The starting design is a 124-residue nanobody (VHH) that lays its CDR2 and CDR3 loops across helices and a neighboring loop of its target, a DUF86 domain-containing protein from an uncultured Selenomonas species. All structures here are modeled, so every effect on binding is a prediction rather than a measurement.

Target sequence: MIISERDAHILQKMTQHCDEIYETLQYFGATKEEFLGNSICHGAACMEFQLVGEGIKLLSRNILGNGPEVPWNRIQEMGDFIGTQYYNADFEKIWDRIHEDIPVLREYCANLLKENNYEIIRVSPIPRK

Starting design: QVQLQESGGGLVQAGGSLRLSCAASGRTFSDYAMGWFRQAPGKEREFVATVLWNGSFTVYADFVKGRFTLSRDNAKNMVYLQMNSLKPEDTAVYYCGATDWRGIFTLAEEYDYWGQGTQVTVSS

The predicted pose of the binder on its target:
Amino acid sequence: MIISERDAHILQKMTQHCDEIYETLQYFGATKEEFLGNSICHGAACMEFQLVGEGIKLLSRNILGNGPEVPWNRIQEMGDFIGTQYYNADFEKIWDRIHEDIPVLREYCANLLKENNYEIIRVSPIPRK
Amino acid sequence: QVQLQESGGGLVQAGGSLRLSCAASGRTFSDYAMGWFRQAPGKEREFVATVLWNGSFTVYADFVKGRFTLSRDNAKNMVYLQMNSLKPEDTAVYYCGATDWRGIFTLAEEYDYWGQGTQVTVSS
């Protein structure tokens, strides 16, 4: 499908935020146990997750409809929960969304950008400890 | 930079198994995200599976989920792709790719280093 420049910019930001989640996990060497117990790790990952969910709200609705395999509502609802009720967050559920849902969304966004000849903007590597 | 060499390809009957290996040399292996791609004649290189630098997180293409297992041994500088329940549609040249950016990457354009490929042929 053809996308607007506005939607392409939103998709680029969303893929960057997806990649920042994984860079955070990689930086901390995060197992599930580390993610659940390390507030710096899950705090950073959750901030990026919330920003992915904000991107969903801004995208043109036909982009969502073109990707029925993407769990848009589940990602957006988790992002909203993070943004409004973070100190009540269930980090085990957030871990599940990161591993089950975010890769599906990231793949869709990256493919759509490629189809429309937009670059995938790479994130800066996080320094290793 | 890293140099990659695939091995383990061959001819197998449908329903059979193969284990592909990717040997890496050069810079620190543990700095790279690693992935497997495949290319059938007349088609673009397509994503198969990718793994984080420490092996803690792996993503698979839908058409291989439940059949293929990707693993990584940083001590040996090896990445392995165990392929089970092979189908004729899996016939392709399989490429190992690496990038020194951190993340999960499913597009071939996101990988900076490639091996020369290993042929997998699945007969019906």
């Amino acid at each position: 499908m053809i996308i607007s420049e506005r939607d392409a910019h939103i998709l680029q930001k969303m893929t960057q935020h997806c990649d920042e989640i994984y860079e955070t996990l990689q930086y901390f060497g995060a197992t599930k146990e580390e993610f659940l117990g390390n507030s710096i790790c899950h705090g950073a990952a959750c901030m990026e997750f919330q920003l992915v969910g904000e991107g969903i709200k801004l995208l043109s609705r036909n982009i969502l409809g073109n990707g029925p395999e993407v769990p848009w509502n589940r990602i957006q609802e988790m992002g909203d929960f993070i943004g409004t009720q973070y100190y009540n967050a269930d980090f085990e559920k957030i871990w599940d969304r990161i591993h089950e849902d975010i890769p599906v969304l990231r793949e869709y966004c990256a493919n759509l950008l490629k189809e429309n000849n937009y670059e995938i903007i790479r994130v800066s590597p996080i320094p290793r400890k | 930079q890293v140099q990659l060499q695939e091995s383990g390809g061959g001819l197998v009957q449908a329903g059979g198994s193969l284990r592909l290996s990717c040997a890496a040399s050069g810079r620190t292996f543990s700095d790279y995200a690693m992935g497997w791609f495949r290319q059938a004649p007349g088609k673009e290189r397509e994503f198969v599976a990718t793994v984080l630098w420490n092996g803690s997180f792996t993503v698979y293409a839908d058409f291989v989920k439940g059949r293929f297992t990707l693993s990584r041994d940083n001590a040996k500088n090896m990445v392995y792709l165990q392929m089970n329940s092979l189908k004729p549609e899996d016939t392709a040249v399989y490429y190992c790719g690496a990038t020194d950016w951190r993340g999960i990457f499913t597009l071939a354009e996101e990988y900076d280093y490639w091996g020369q490929g290993t042929q997998v042929t699945v007969s019906s």

Numbering runs sequentially along each chain, with no antibody scheme. In the binder's CDR2, W53 rests against target Q26, F57 against Y22, H99 and P103, and V59 against P103. In CDR3, W101 lies along target R122, V123 and P125, R102 meets E23, Q26 and P125, I104 touches Y22, and L107 covers A110 and K114. The binder's acidic E109, E110 and D112 form salt bridges with target K114, R106 and R122, respectively.

## Variant 1: position 102

The replacement is R to W at position 102 in CDR3. The arginine has a backbone hydrogen bond to target E23 and lies against E23, Q26 and P125, near the like-charged R128. According to the prediction, tryptophan makes the binder worse at holding the target. The variant has no reliable placement, so contacts cannot explain the loss, though the broad ring may fit this partly polar spot badly. The starting design remains the incumbent, the best design so far.

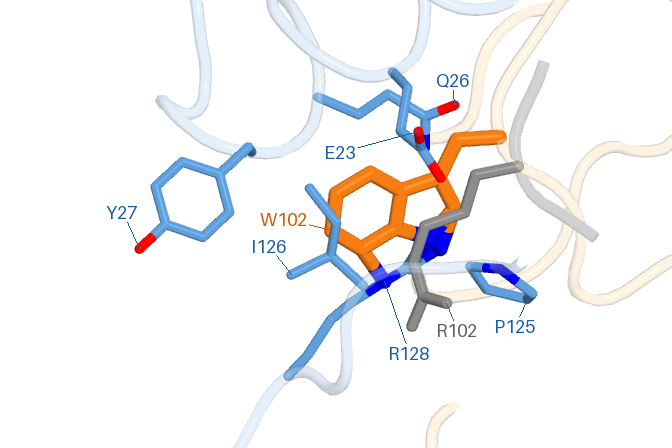
R to W at position 102, with the old side chain gray, the new one orange and target residues, including E23, Q26 and P125, blue. The close-ups each come from a single predicted structure, whose polar contacts are dashed; the description keeps to bonds found in a majority of the models.

## Variant 2: position 107

L to F at position 107 changes the CDR3 leucine that sits against target A110 and K114. This variant is predicted to lose affinity and is dropped. Its position on the target is uncertain. A rigid aromatic ring may suit this helix surface less well than the smaller leucine.

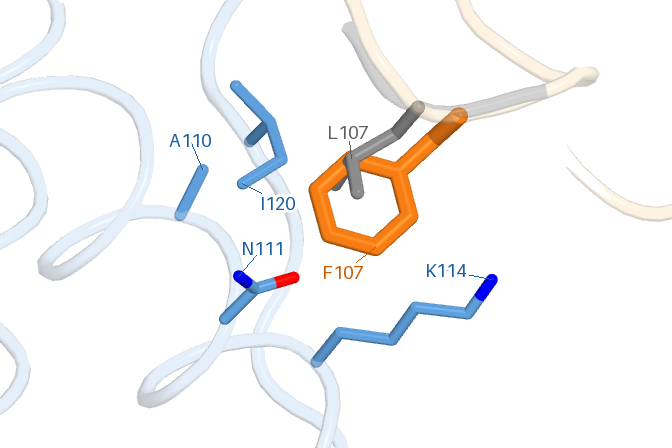
L to F at position 107, beside target A110, N111, K114 and I120.

## Variant 3: positions 52 and 109

L to S at position 52 comes with E to R at position 109. L52 in CDR2 only grazes target Q26, while E109 in CDR3 leans on target K114 and forms a salt bridge with it. If both are introduced, the computed verdict for binding is impairment, and the incumbent stays. No dependable arrangement emerges. The charge reversal is a plausible cause, but this pair alone cannot assign blame.

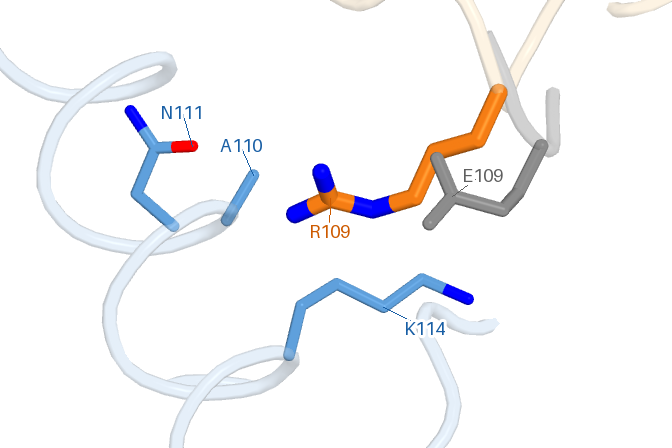
E to R at position 109, near target A110, N111 and K114.

## Variant 4: position 31

D to H at position 31 removes a CDR1 acid that lightly touches target R128. The result is likely a poorer binder than the incumbent, by prediction, so D31 stays. The histidine's contacts cannot be established. The aspartate may offer a useful attraction to R128, since opposite charges need not touch closely to interact.

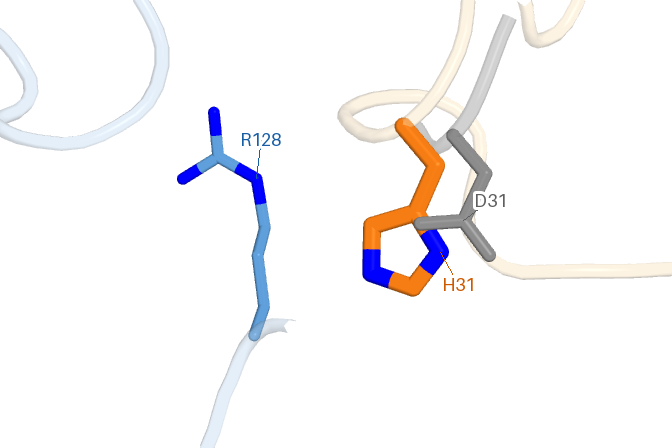
D to H at position 31, with target R128.

## Variant 5: position 109

E to R at position 109 now appears alone, replacing the salt-bridge partner of target K114. If tested, it is expected to come out behind the incumbent, so E109 is retained. The model gives no trustworthy placement, but the reversal is evidently harmful without any change at position 52. The likely reason is that attraction to K114 becomes repulsion.

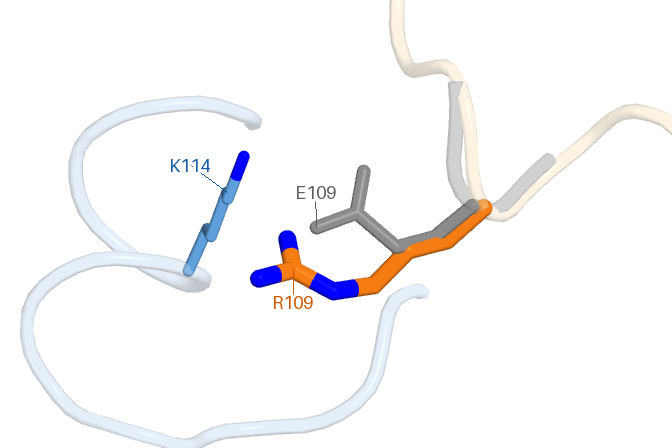
E to R at position 109, laid onto the earlier design's pose beside target K114.

## Variant 6: position 30

S to R at position 30 alters a CDR1 serine that just brushes target R128. According to the prediction, the binder is about as good at holding the target as before, and the incumbent is unchanged. R30 finds no lasting partner on the target, which probably explains why its size and charge matter so little.

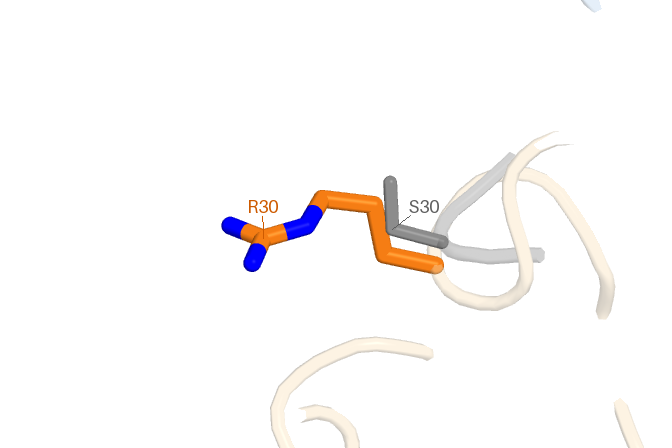
S to R at position 30, with no target residue close enough to draw.

## Variant 7: positions 30 and 102

S to D at position 30 is paired with R to H at position 102. S30 skims target R128, while R102 contacts target E23, Q26 and P125 with its charge close to R128. This variant gains predicted affinity and becomes the incumbent, carrying both replacements forward.

D30 makes no consistent contact. H102 keeps the backbone hydrogen bond to target E23, adds another hydrogen bond to it, and still lies against E23 and Q26. Binder I104 gains contact with target P103, while F57 loses target Y22 and V59 loses target P103. A mostly neutral histidine may ease repulsion from R128, but a longer-range contribution from D30 cannot be separated out.

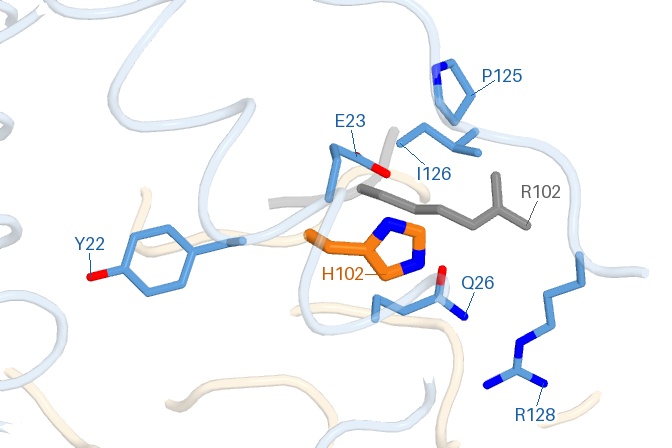
R to H at position 102, among target residues including E23, Q26, P125 and R128.

## Variant 8: position 53

W to R at position 53 replaces the CDR2 ring that now rests on target L25 and Q26. With this replacement, the predicted verdict is impaired binding, and the incumbent stands.

R53 forms a salt bridge with target E23 and a backbone hydrogen bond to Q26, but approaches the like-charged R128. The binder shifts, bringing L52, F57 and V59 against target Q26, Y22 and P103, respectively. Meanwhile W101 leaves target P125, and H102 loses its backbone bond to E23 and its contact with Q26. Those losses and the repulsion may outweigh the new salt bridge.

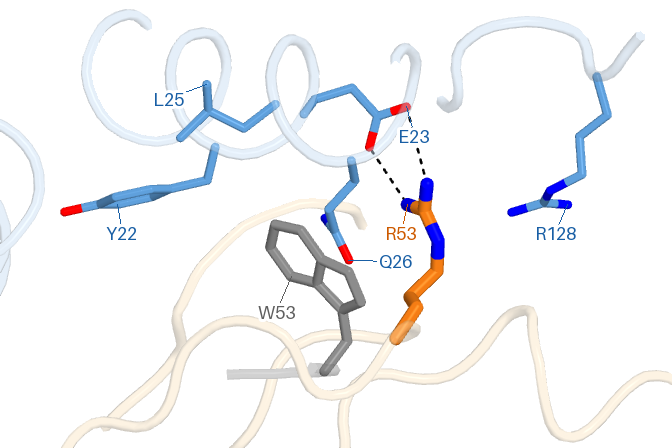
W to R at position 53, with target Y22, E23, L25, Q26 and R128.

## Variant 9: positions 31 and 110

D to L at position 31 accompanies E to L at position 110. In the incumbent, D31 forms a salt bridge with target R128, and E110 in CDR3 forms one with R106 as well as a backbone hydrogen bond to R122. The prediction is a far poorer binder than the incumbent, and neither replacement is kept. No convincing complex is found. Leucine cannot pair with either arginine, which probably matters, although each replacement's share is unknown.

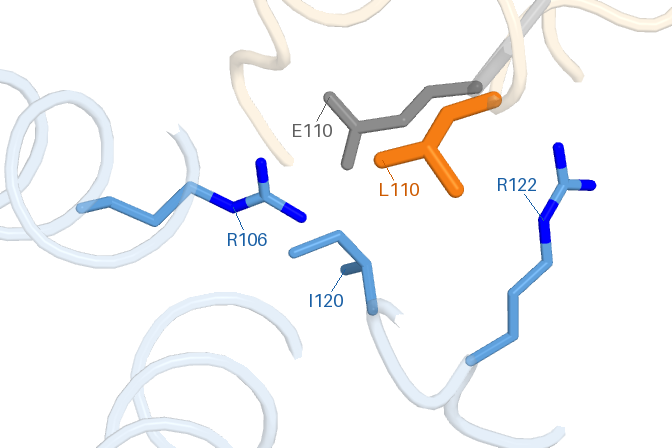
E to L at position 110, laid onto the earlier design's pose near target R106, I120 and R122.

## Variant 10: positions 53 and 101

W to R at position 53 is combined with W to S at position 101. W53 touches target L25 and Q26, and W101 spans target R122, S124 and P125. In a test, the pair is predicted to fall behind the incumbent, so it is set aside.

R53 again pairs with target E23, and S101 touches and hydrogen-bonds to R122. The binder shifts: L52, F57 and H102 gain target Q26, Y22 and P125, respectively, but H102 loses Q26 and its backbone bond to E23, and L107 loses I120. Serine covers less of the target loop, which may be costly, yet R53 is already unfavorable alone.

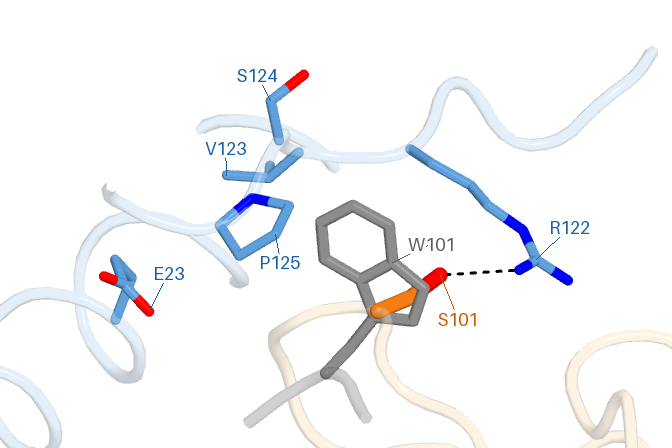
W to S at position 101, beside target E23 and R122 through P125.

## Variant 11: position 106

T to D at position 106 changes a CDR3 threonine lying against target E107. According to the prediction, this makes the binder far worse at holding the target, and T106 stays. The aspartate cannot be placed with confidence, but repulsion from the target's glutamate is a reasonable inference.

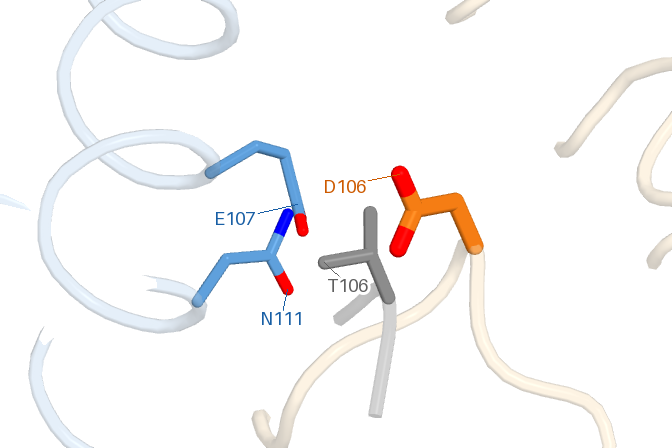
T to D at position 106, near target E107 and N111.

## Variant 12: position 102

H to K at position 102 replaces the histidine that hydrogen-bonds to target E23 and touches Q26. The variant loses a great deal of predicted affinity and is discarded. Its binding geometry is unresolved. Positive charge near target R128 may contribute, but the starting arginine supports a defined interface, so lysine's shape and hydrogen-bonding pattern probably matter too.

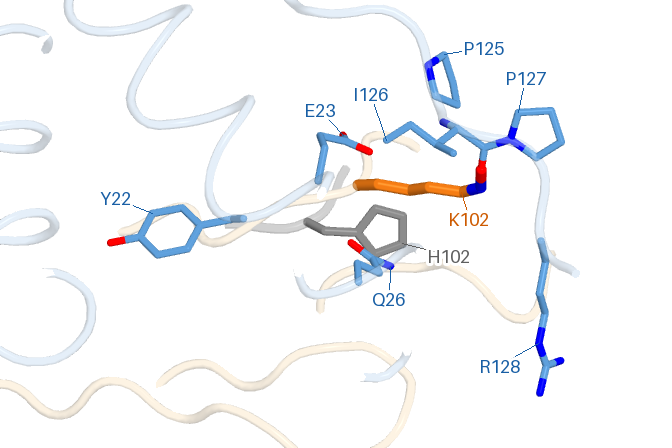
H to K at position 102, with target residues including E23, Q26, P125 and R128.

## Variant 13: positions 30 and 107

D to E at position 30 comes with L to F at position 107. D30 has no regular partner, while L107 nestles against target A110, K114 and I120. If both are introduced, binding is expected to suffer, so the incumbent holds.

E30 only brushes target R128. F107 keeps the leucine's contacts and adds target N111, and binder T99 gains a hydrogen bond to R122. However, binder T106 and E109 lose their packing against target E107 and K114, and E110 loses its backbone bond to R122. The ring may displace its neighbors, consistent with variant 2, though E30 could also contribute.

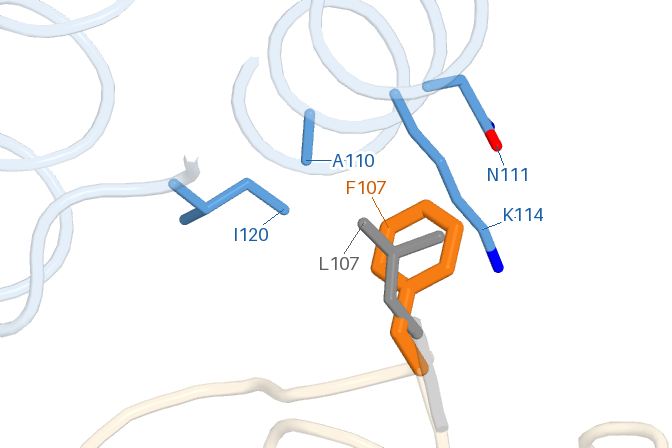
L to F at position 107, among target A110, N111, K114 and I120.

## Variant 14: positions 53 and 105

W to R at position 53 is joined by F to P at position 105. W53 lies on target L25 and Q26, and F105 in CDR3 on target R106. The modeled result is likely a better binder than the incumbent, and both replacements carry forward.

R53 makes its salt bridge to target E23 and backbone bond to Q26, while P105 scarcely reaches R106. As the binder shifts, L52 meets target Q26, F57 regains Y22, and D100 forms a salt bridge with R122. W101 and H102 give up the same contacts as in variant 8. That variant differs only at position 105, so proline is what helps when R53 is present, perhaps by reshaping CDR3. Proline alone is untested.

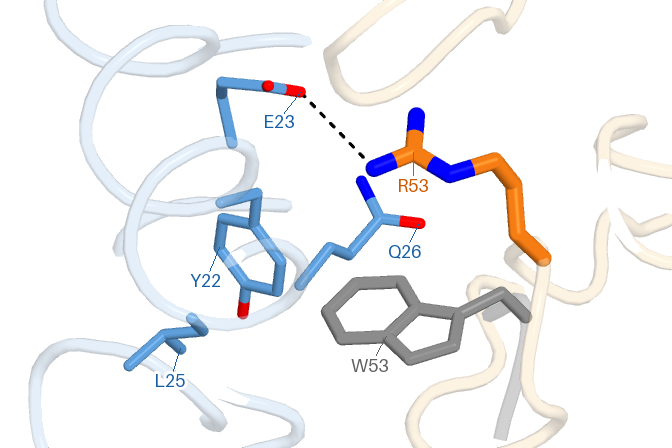
W to R at position 53, beside target Y22, E23, L25 and Q26.

## Variant 15: positions 100 and 104

D to E at position 100 and I to P at position 104 both alter CDR3. D100 pairs with target R122, while I104 touches target Y22 and R106 and makes backbone hydrogen bonds to D19 and R106. If tested, this variant is expected to trail the incumbent, and it is not kept.

E100 has no stable contact, and P104 retains the packing but not the hydrogen bonds. Proline lacks a backbone NH and restricts the chain, while glutamate may be too long for the salt bridge. Either could explain the decline.

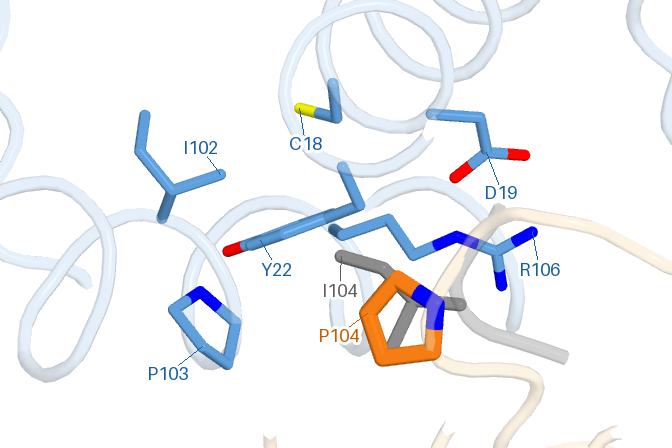
I to P at position 104, with target residues including D19, Y22 and R106.

## Variant 16: position 103

G to P at position 103 replaces a CDR3 glycine in faint contact with target D19 and Q26. According to the prediction, this makes the binder far better at holding the target, and the variant becomes the incumbent.

The new proline sits against target D19 and Y22. Binder W101 gains a backbone-to-backbone hydrogen bond with target V123 and contact with S124, while leaving I120. Framework E44 forms a salt bridge with target K114. Binder D100 loses its bridge to R122, and H102 its hydrogen bond to E23. Proline probably both fills space against the helix and holds CDR3 in a favorable shape.

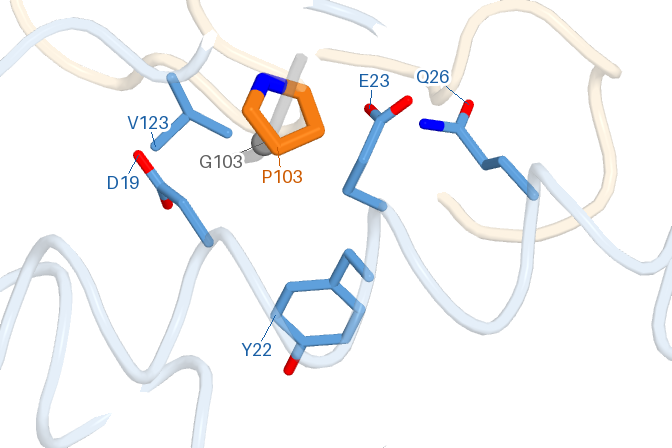
G to P at position 103, near target D19, Y22, E23, Q26 and V123.

## The resulting design

Variant 16 is the best overall, with predicted binding far better than the start and a confidently modeled interface. It carries S to D at position 30, W to R at 53, R to H at 102, G to P at 103 and F to P at 105.

Final design: QVQLQESGGGLVQAGGSLRLSCAASGRTFDDYAMGWFRQAPGKEREFVATVLRNGSFTVYADFVKGRFTLSRDNAKNMVYLQMNSLKPEDTAVYYCGATDWHPIPTLAEEYDYWGQGTQVTVSS

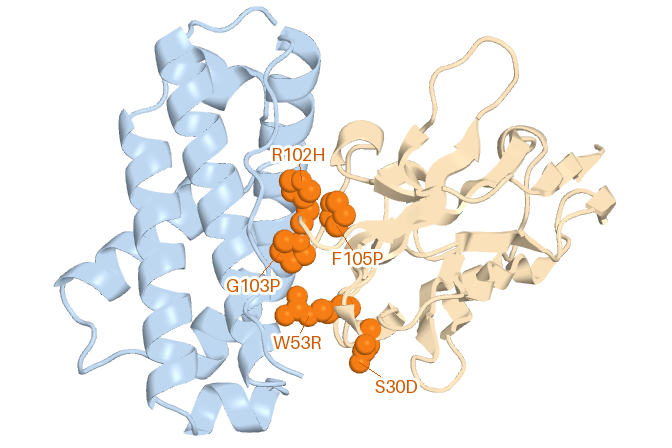
The whole final complex, with the target pale blue, the binder pale orange and side chains that differ from the start as orange spheres.

## What the target wants

The predictions favor acidic binder residues facing the target's basic ones: E44 and E109 at K114, E110 at R106, and D112 at R122. They also favor keeping D31, whereas position 30 appears tolerant. Nonpolar contact comes from binder F57 and V59 around target P103, I104 at Y22 and R106, a modestly sized L107 between A110 and I120, and W101 along R122 to S124. Several of these roles rest on modeled contacts without an isolating variant.

In CDR3, the predictions favor histidine at 102, which ends up against target I120 and R122, and proline at 103 and 105. Binder R53 pairs with target E23, but appears in an improved design only alongside P105. The predictions argue against tryptophan or lysine at binder position 102, aspartate at 106, phenylalanine at 107 and arginine at 109. With less certainty, because they come in pairs, they also disfavor leucines at 31 and 110, and glutamate at 100 with proline at 104. Stiffening this loop looks most useful where it spares the backbone's hydrogen bonds to the target.